# Redesigning a nanobody against gastrotropin

The target was gastrotropin: MAFNGKWETESQEGYEPFCKLIGIPDDVIAKGRDFKLVTEIVQNGDDFTWTQYYPNNHVVTNKFIVGKESDMETVGGKKFKGIVSMEGGKLTISFPKYQQTTEISGGKLVETSTASGAQGTAVLVRTSKKV

The starting nanobody, numbered sequentially along its chain, was: QVQLVESGGALVQPGGSLRLSCAASGFTDDDHAMRWYRQAPGKEREWVAGITFILGYKSYEDSVEGRFTISRDDARNTVYLQMNSLKPEDTAVYYCAAGPTSSRDGDAGYWGQGTQVTVSS

Modelled complex:
Amino acid sequence: MAFNGKWETESQEGYEPFCKLIGIPDDVIAKGRDFKLVTEIVQNGDDFTWTQYYPNNHVVTNKFIVGKESDMETVGGKKFKGIVSMEGGKLTISFPKYQQTTEISGGKLVETSTASGAQGTAVLVRTSKKV
Amino acid sequence: QVQLVESGGALVQPGGSLRLSCAASGFTDDDHAMRWYRQAPGKEREWVAGITFILGYKSYEDSVEGRFTISRDDARNTVYLQMNSLKPEDTAVYYCAAGPTSSRDGDAGYWGQGTQVTVSS
């Protein structure tokens, strides 16, 4: 319920260090610096449909059930299996070198992505307003 | 120590297809991407394609986009380059490289020995 709606990104803290750590090309980083990602979320209890609208009509849709293994896909088209958990209204998905959390804070959708490497960690915080 | 071994290079006719493989013995914590490069006789090394590990983001040099596809098998530490609609100008030694970025301008941490692709009638 709390996640339902269409959300437009208004700010991104830590964007460049995060993208560089995970190997994204510099020209892609530059194009994405000012891009306002639109995320559409349909929540029915534990059932989520999470649609992200990227440049060039690239749309990524992920469906998952909280606590259950789901087939998912990254923006880069990498297919994987993951389990999204929820505690205290916060959604979390974790992998060995990557974690993302999502919550509603101050009426905003706040996504925190953390990636790890030999050089340390990088954290991207993306804040989106309901539109 | 990380080693990269390319394979799959061959002589093919124009319009043909070839699949290159790059097997890695392992990766360091600084390795976040793999890339394919090529070098034709008398020319400088040219970036062809890259793929990132965490997101699987793929990028291509303009002249090969739509014809070549980079992919990765995480379980086997292997990256592939599927080359379709091959042209004589694709003739080169193809190298894979691993390092921190999939970018054409990024440092290649280490290289394989290369595999020869020849496109001629």

All structures and outcomes here came from computer predictions judged at the interface, rather than from measurements.

## 1. F53→M

The replacement F53→M, in the nanobody's CDR2 loop, was predicted to be very harmful. F53 had hydrogen-bonded to target K78 through its backbone, whereas the mutant could not be placed reliably on the target. Methionine offers the same backbone atoms, so that bond did not explain the result. The starting sequence remained the working design.

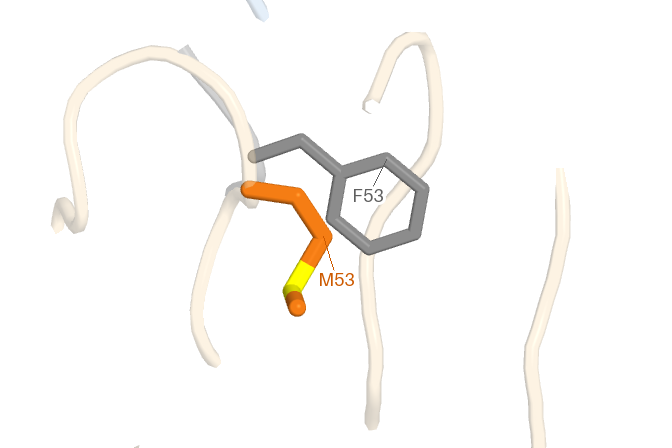
F53→M, with the old side chain gray and the new one orange; target residues, blue in other close-ups, were too distant to draw. Here and below, any dashes link polar atoms that lie close in one sampled model; only those that persist from model to model count as bonds in the text.

## 2. P100→K

P100→K in CDR3 was expected to enhance affinity and was kept. Proline had only grazed target K20 and G23, while the longer lysine rested against target A118. Binder D30 gained a hydrogen bond to the backbone of that alanine, and binder R104 formed a salt bridge with target D27. These gains apparently outweighed the loss of hydrogen bonds from binder T101 and S102 to target G23.

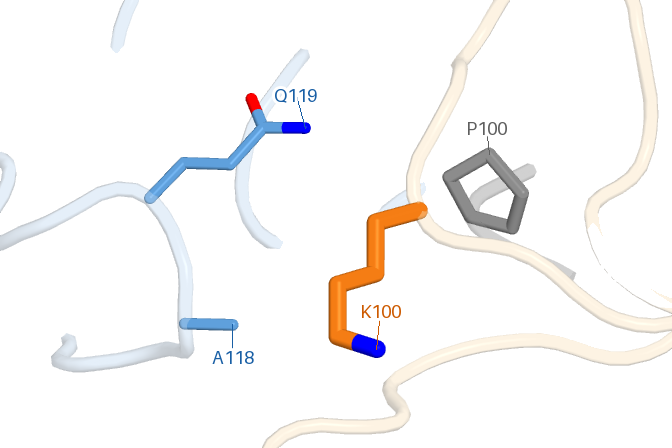
P100→K beside target A118 and Q119.

## 3. S102→A and S103→G

With S102→A and S103→G in CDR3, the mutant scored above the working design and replaced it. Both serines had made only glancing contact. A102 lay against target P25 and restored the backbone-to-backbone hydrogen bond with target G23, perhaps because smaller residues let the loop settle closer. In CDR1, D29 took over from D30 in contacting target A118.

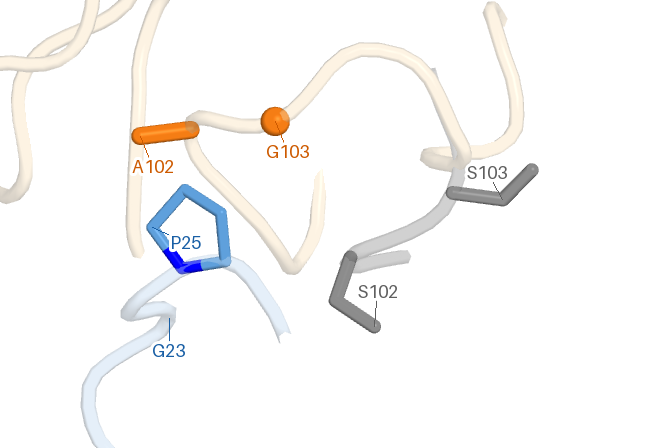
S102→A and S103→G near target G23 and P25, with the old binder overlaid on the new pose.

## 4. D29→L, K58→R and T101→I

Together, D29→L, K58→R and T101→I were expected to reduce affinity greatly. Binder D29 had formed a salt bridge with target K97, binder T101 had hydrogen-bonded to the backbone of target G23, and binder K58 had merely brushed target G76. No dependable complex emerged. Replacing polar contact residues with hydrophobic ones was a plausible cause.

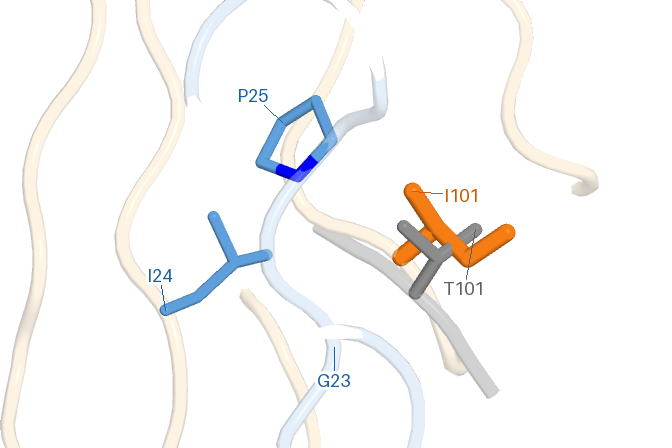
T101→I with target G23, I24 and P25.

## 5. T52→Y and I54→L

The CDR2 pair T52→Y and I54→L scored far below the working design, leaving the binding mode uncertain. T52 had nestled against target G23 and I24, and I54 against target I22 and Y98. Tyrosine may have been too bulky, or leucine's different branching may have spoiled a hydrophobic fit.

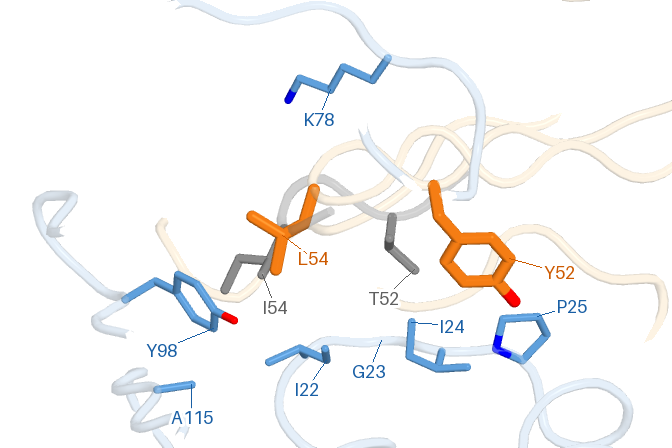
T52→Y and I54→L among target residues including I22, G23, I24 and Y98.

## 6. T52→N, Y57→W and G103→W

A mutant carrying T52→N, Y57→W and G103→W was predicted to bind much worse, although each new residue found a partner. N52 hydrogen-bonded to the backbone of target I22, W57 met target V28 and V75, and W103 lay on target G23 and P25. However, the nanobody shifted, and its D29 lost the salt bridge to target K97 and its hold on target A118. The larger side chains may have forced a poorer overall fit.

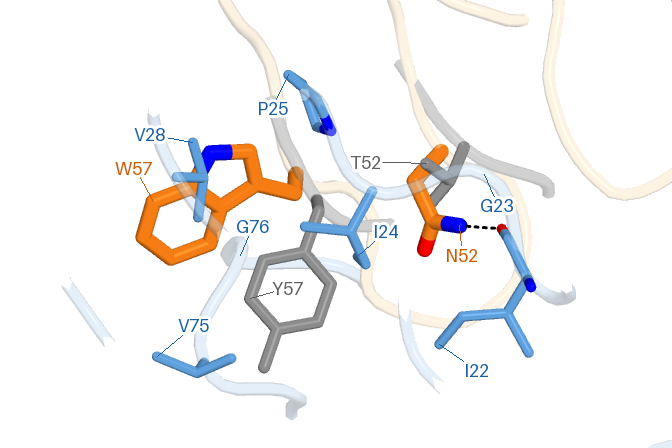
T52→N and Y57→W near target I22, I24, V28 and V75.

## 7. D29→L, T52→W and G103→F

Combining D29→L, T52→W and G103→F was far inferior by the score, with no trustworthy placement. Leucine removed a charge that had paired with target K97, while aromatic rings replaced small residues beside the target's G23–P25 loop. Either lost attraction or crowding could have been responsible.

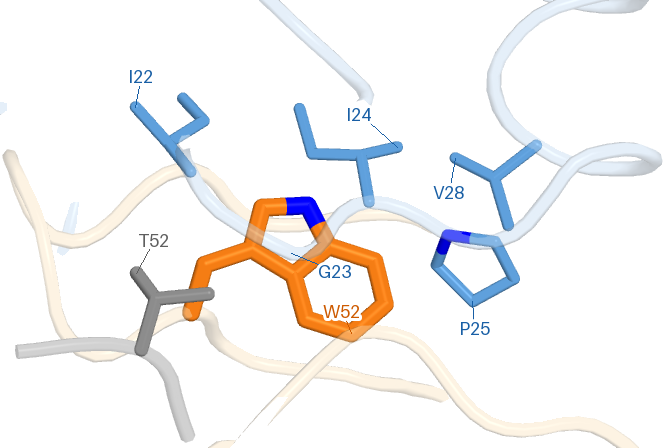
T52→W with target I22 through P25 and V28.

## 8. D29→I and Y57→W

D29→I with Y57→W was predicted to be strongly harmful, and the complex could not be modelled convincingly. Isoleucine could not reproduce the salt bridge to target K97. Binder Y57 had sat against the hydrophobic target residues I22, I24 and V75, where tryptophan offered suitable chemistry but possibly too much bulk.

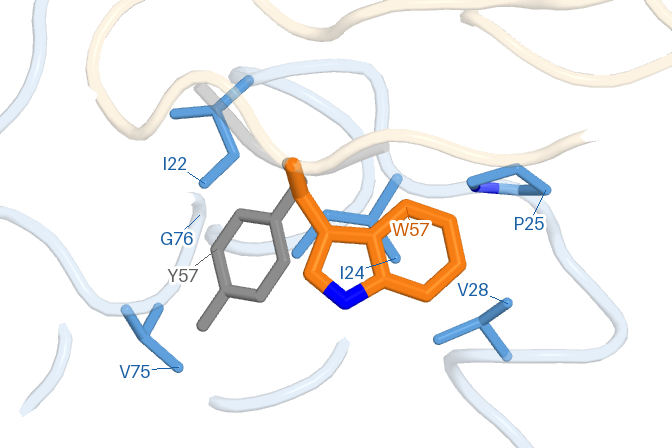
Y57→W amid target I22, I24, V28 and V75.

## 9. K58→T and A108→P

The mutant with K58→T and A108→P was superior by the score and became the working design. Neither new residue touched the target consistently, and binder T101 lost its packing against target G23, so the contacts did not explain the gain. Proline restricts backbone motion and might have steadied CDR3, but it was not tested alone.

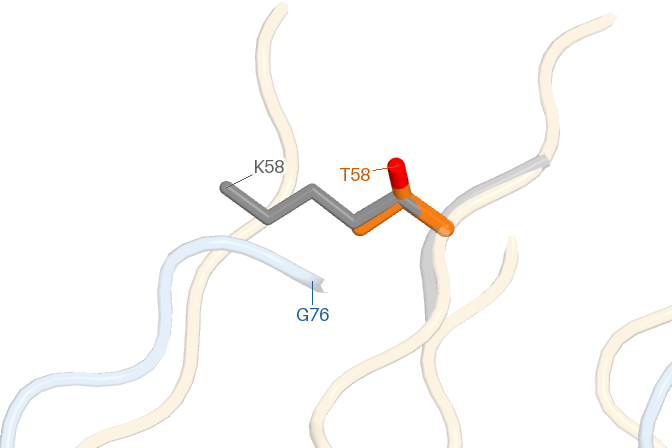
K58→T near target G76.

## 10. G56→Q, G106→E and G109→L

The replacements G56→Q, G106→E and G109→L were expected to reduce affinity and were dropped. Q56 leaned against target K78, while E106 and L109 made no lasting contact. Binder D105 gained contacts with target P25 and D26, but binder H32 lost its packing against target L21 and I22, and binder F53 lost its bond to target K78. The exchange appeared unfavorable overall.

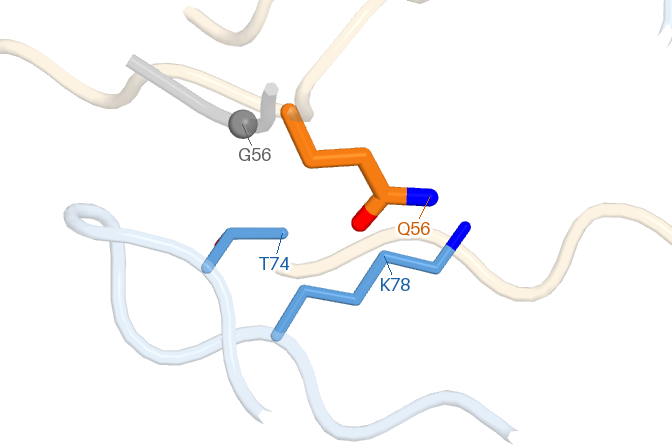
G56→Q with target T74 and K78.

## 11. G56→N, Y57→R and K100→R

Predicted binding was far worse with G56→N, Y57→R and K100→R, and no reliable arrangement was found. Binder G56 and K100 had touched the target only lightly in the working design, but Y57 had rested on target I24 and V75. Putting a charged arginine on that hydrophobic surface was a likely contributor.

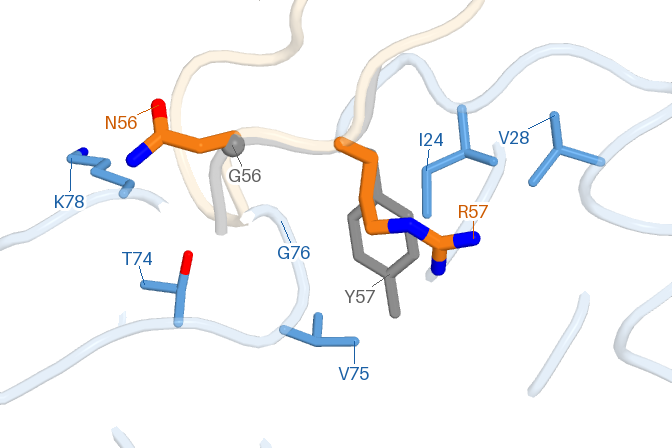
G56→N and Y57→R overlaid on the earlier pose, near target I24, V75 and K78.

## 12. H32→L and D107→P

H32→L plus D107→P scored below the working design. Binder H32 had contacted target L21 and I22 and hydrogen-bonded to the L21 backbone. Leucine, whose side chain cannot form such a bond, retained only the I22 contact. Binder D29 also let go of target A118. Position 107 had no regular partner before or after, though proline could have acted through loop shape.

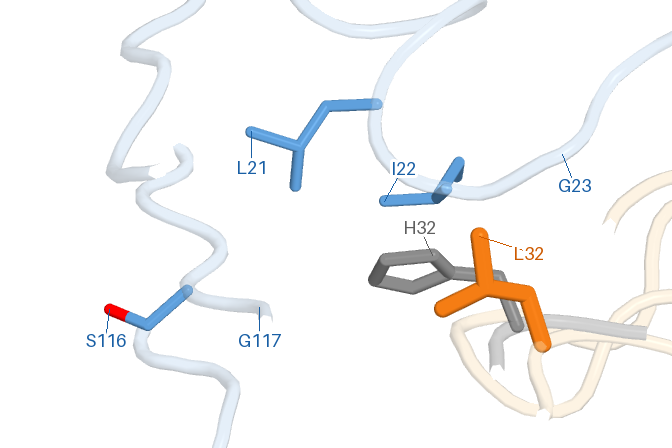
H32→L beside target L21, I22 and G23.

## 13. F53→A, G56→Q and G109→L

With F53→A, G56→Q and G109→L, the nanobody was predicted to bind better, and all three were carried forward. A53 and L109 made no persistent contact, but Q56 both lay against target K78 and hydrogen-bonded to it. CDR1 also rearranged: D30 gained a salt bridge to target K97, and D31 a hydrogen bond to the backbone of target A118, as D29 lost its bonds to both.

G56→Q and G109→L had also appeared in mutant 10, so the difference lay in adding F53→A, omitting G106→E, or both. Removing the phenyl ring may have helped glutamine engage the lysine.

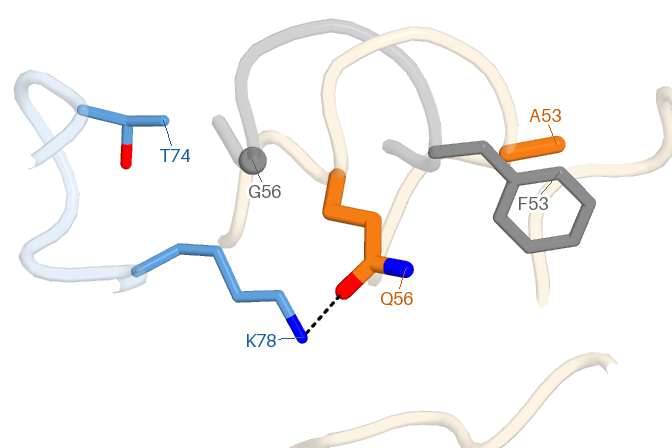
F53→A and G56→Q with target T74 and K78.

## 14. D31→R and G103→P

A large drop in affinity was expected from D31→R with G103→P, which yielded no credible complex. Binder D31 had paired with target K97 and contacted target G117 and A118. Arginine would put a positive charge beside that lysine, probably turning attraction into repulsion. Proline may also have strained CDR3 near target P25.

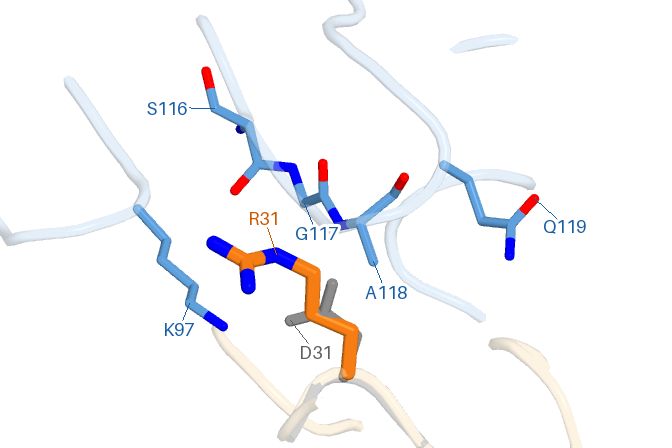
D31→R overlaid on the earlier pose, with target K97 and S116 through Q119.

## 15. L55→Y

On its own, L55→Y scored far below the working design. Tyrosine touched target I22 and Y98 just as leucine had, and binder T101 even gained contact with target I24. The contacts therefore left the drop unexplained, though the rigid ring and polar hydroxyl may have suited this patch less well.

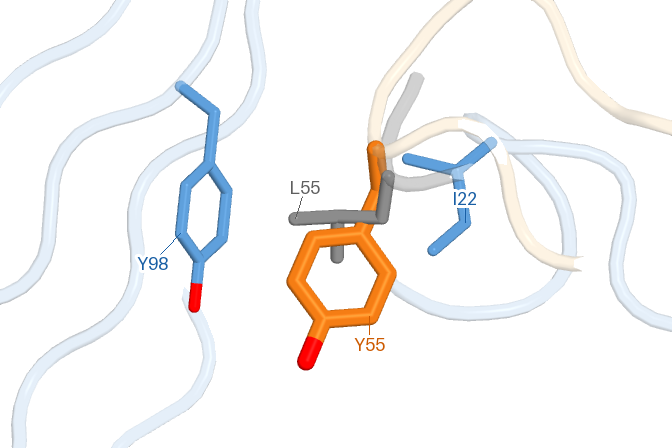
L55→Y against target I22 and Y98.

## 16. T52→M and Y57→M

T52→M with Y57→M was predicted to be highly harmful, leaving the nanobody's position unresolved. T52 had fitted against target I22 and G23, and Y57 had covered target I24, P25 and V28. Flexible methionines may have lacked the shapes needed there, despite being hydrophobic.

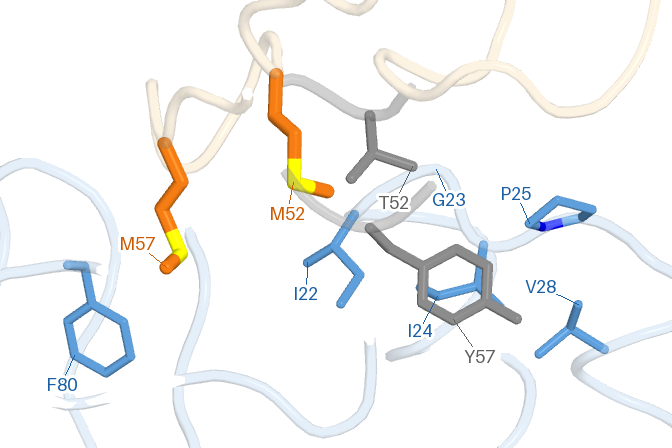
T52→M and Y57→M with target I22 through P25, V28 and F80.

## The resulting design and what the predictions favored

Mutant 13 was the best overall and scored far above the start. It carried F53→A, G56→Q, K58→T, P100→K, S102→A, S103→G, A108→P and G109→L.

Its sequence was: QVQLVESGGALVQPGGSLRLSCAASGFTDDDHAMRWYRQAPGKEREWVAGITAILQYTSYEDSVEGRFTISRDDARNTVYLQMNSLKPEDTAVYYCAAGKTAGRDGDPLYWGQGTQVTVSS

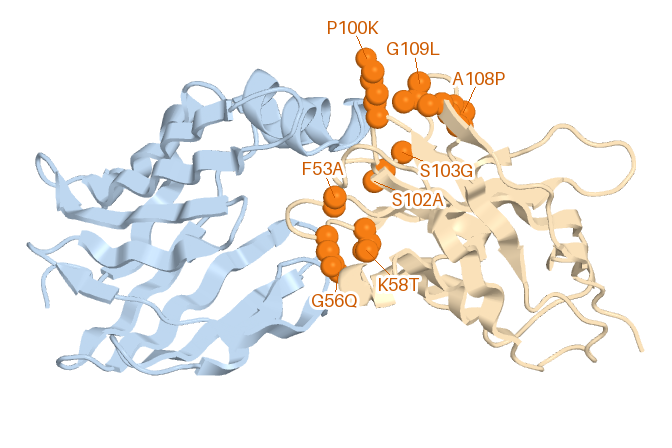
The final complex, with the target pale blue, the binder pale orange and side chains differing from the start as orange spheres.

The predictions favored a closely fitted CDR2 on the hydrophobic surface formed by target I22, I24, P25, V28 and Y98. The binder supplied a small T52, aliphatic I54 and L55, and aromatic Y57. In CDR3, small residues at 102 and 103 went with a backbone hydrogen bond to target G23. Around this core, the target's lysines were best met by polar partners: acidic binder D30 and D31 for K97, and the amide of binder Q56 for K78. Lysine was also preferred to proline at binder position 100.

The predictions argued against enlarging binder T52, replacing Y57, putting bulky or rigid residues at 103, or removing a CDR1 aspartate that faced target K97. Those warnings came from combined replacements, so individual blame remained uncertain. L55→Y was disfavored by itself, showing that a side chain could keep the same neighbors and still be predicted to bind far worse.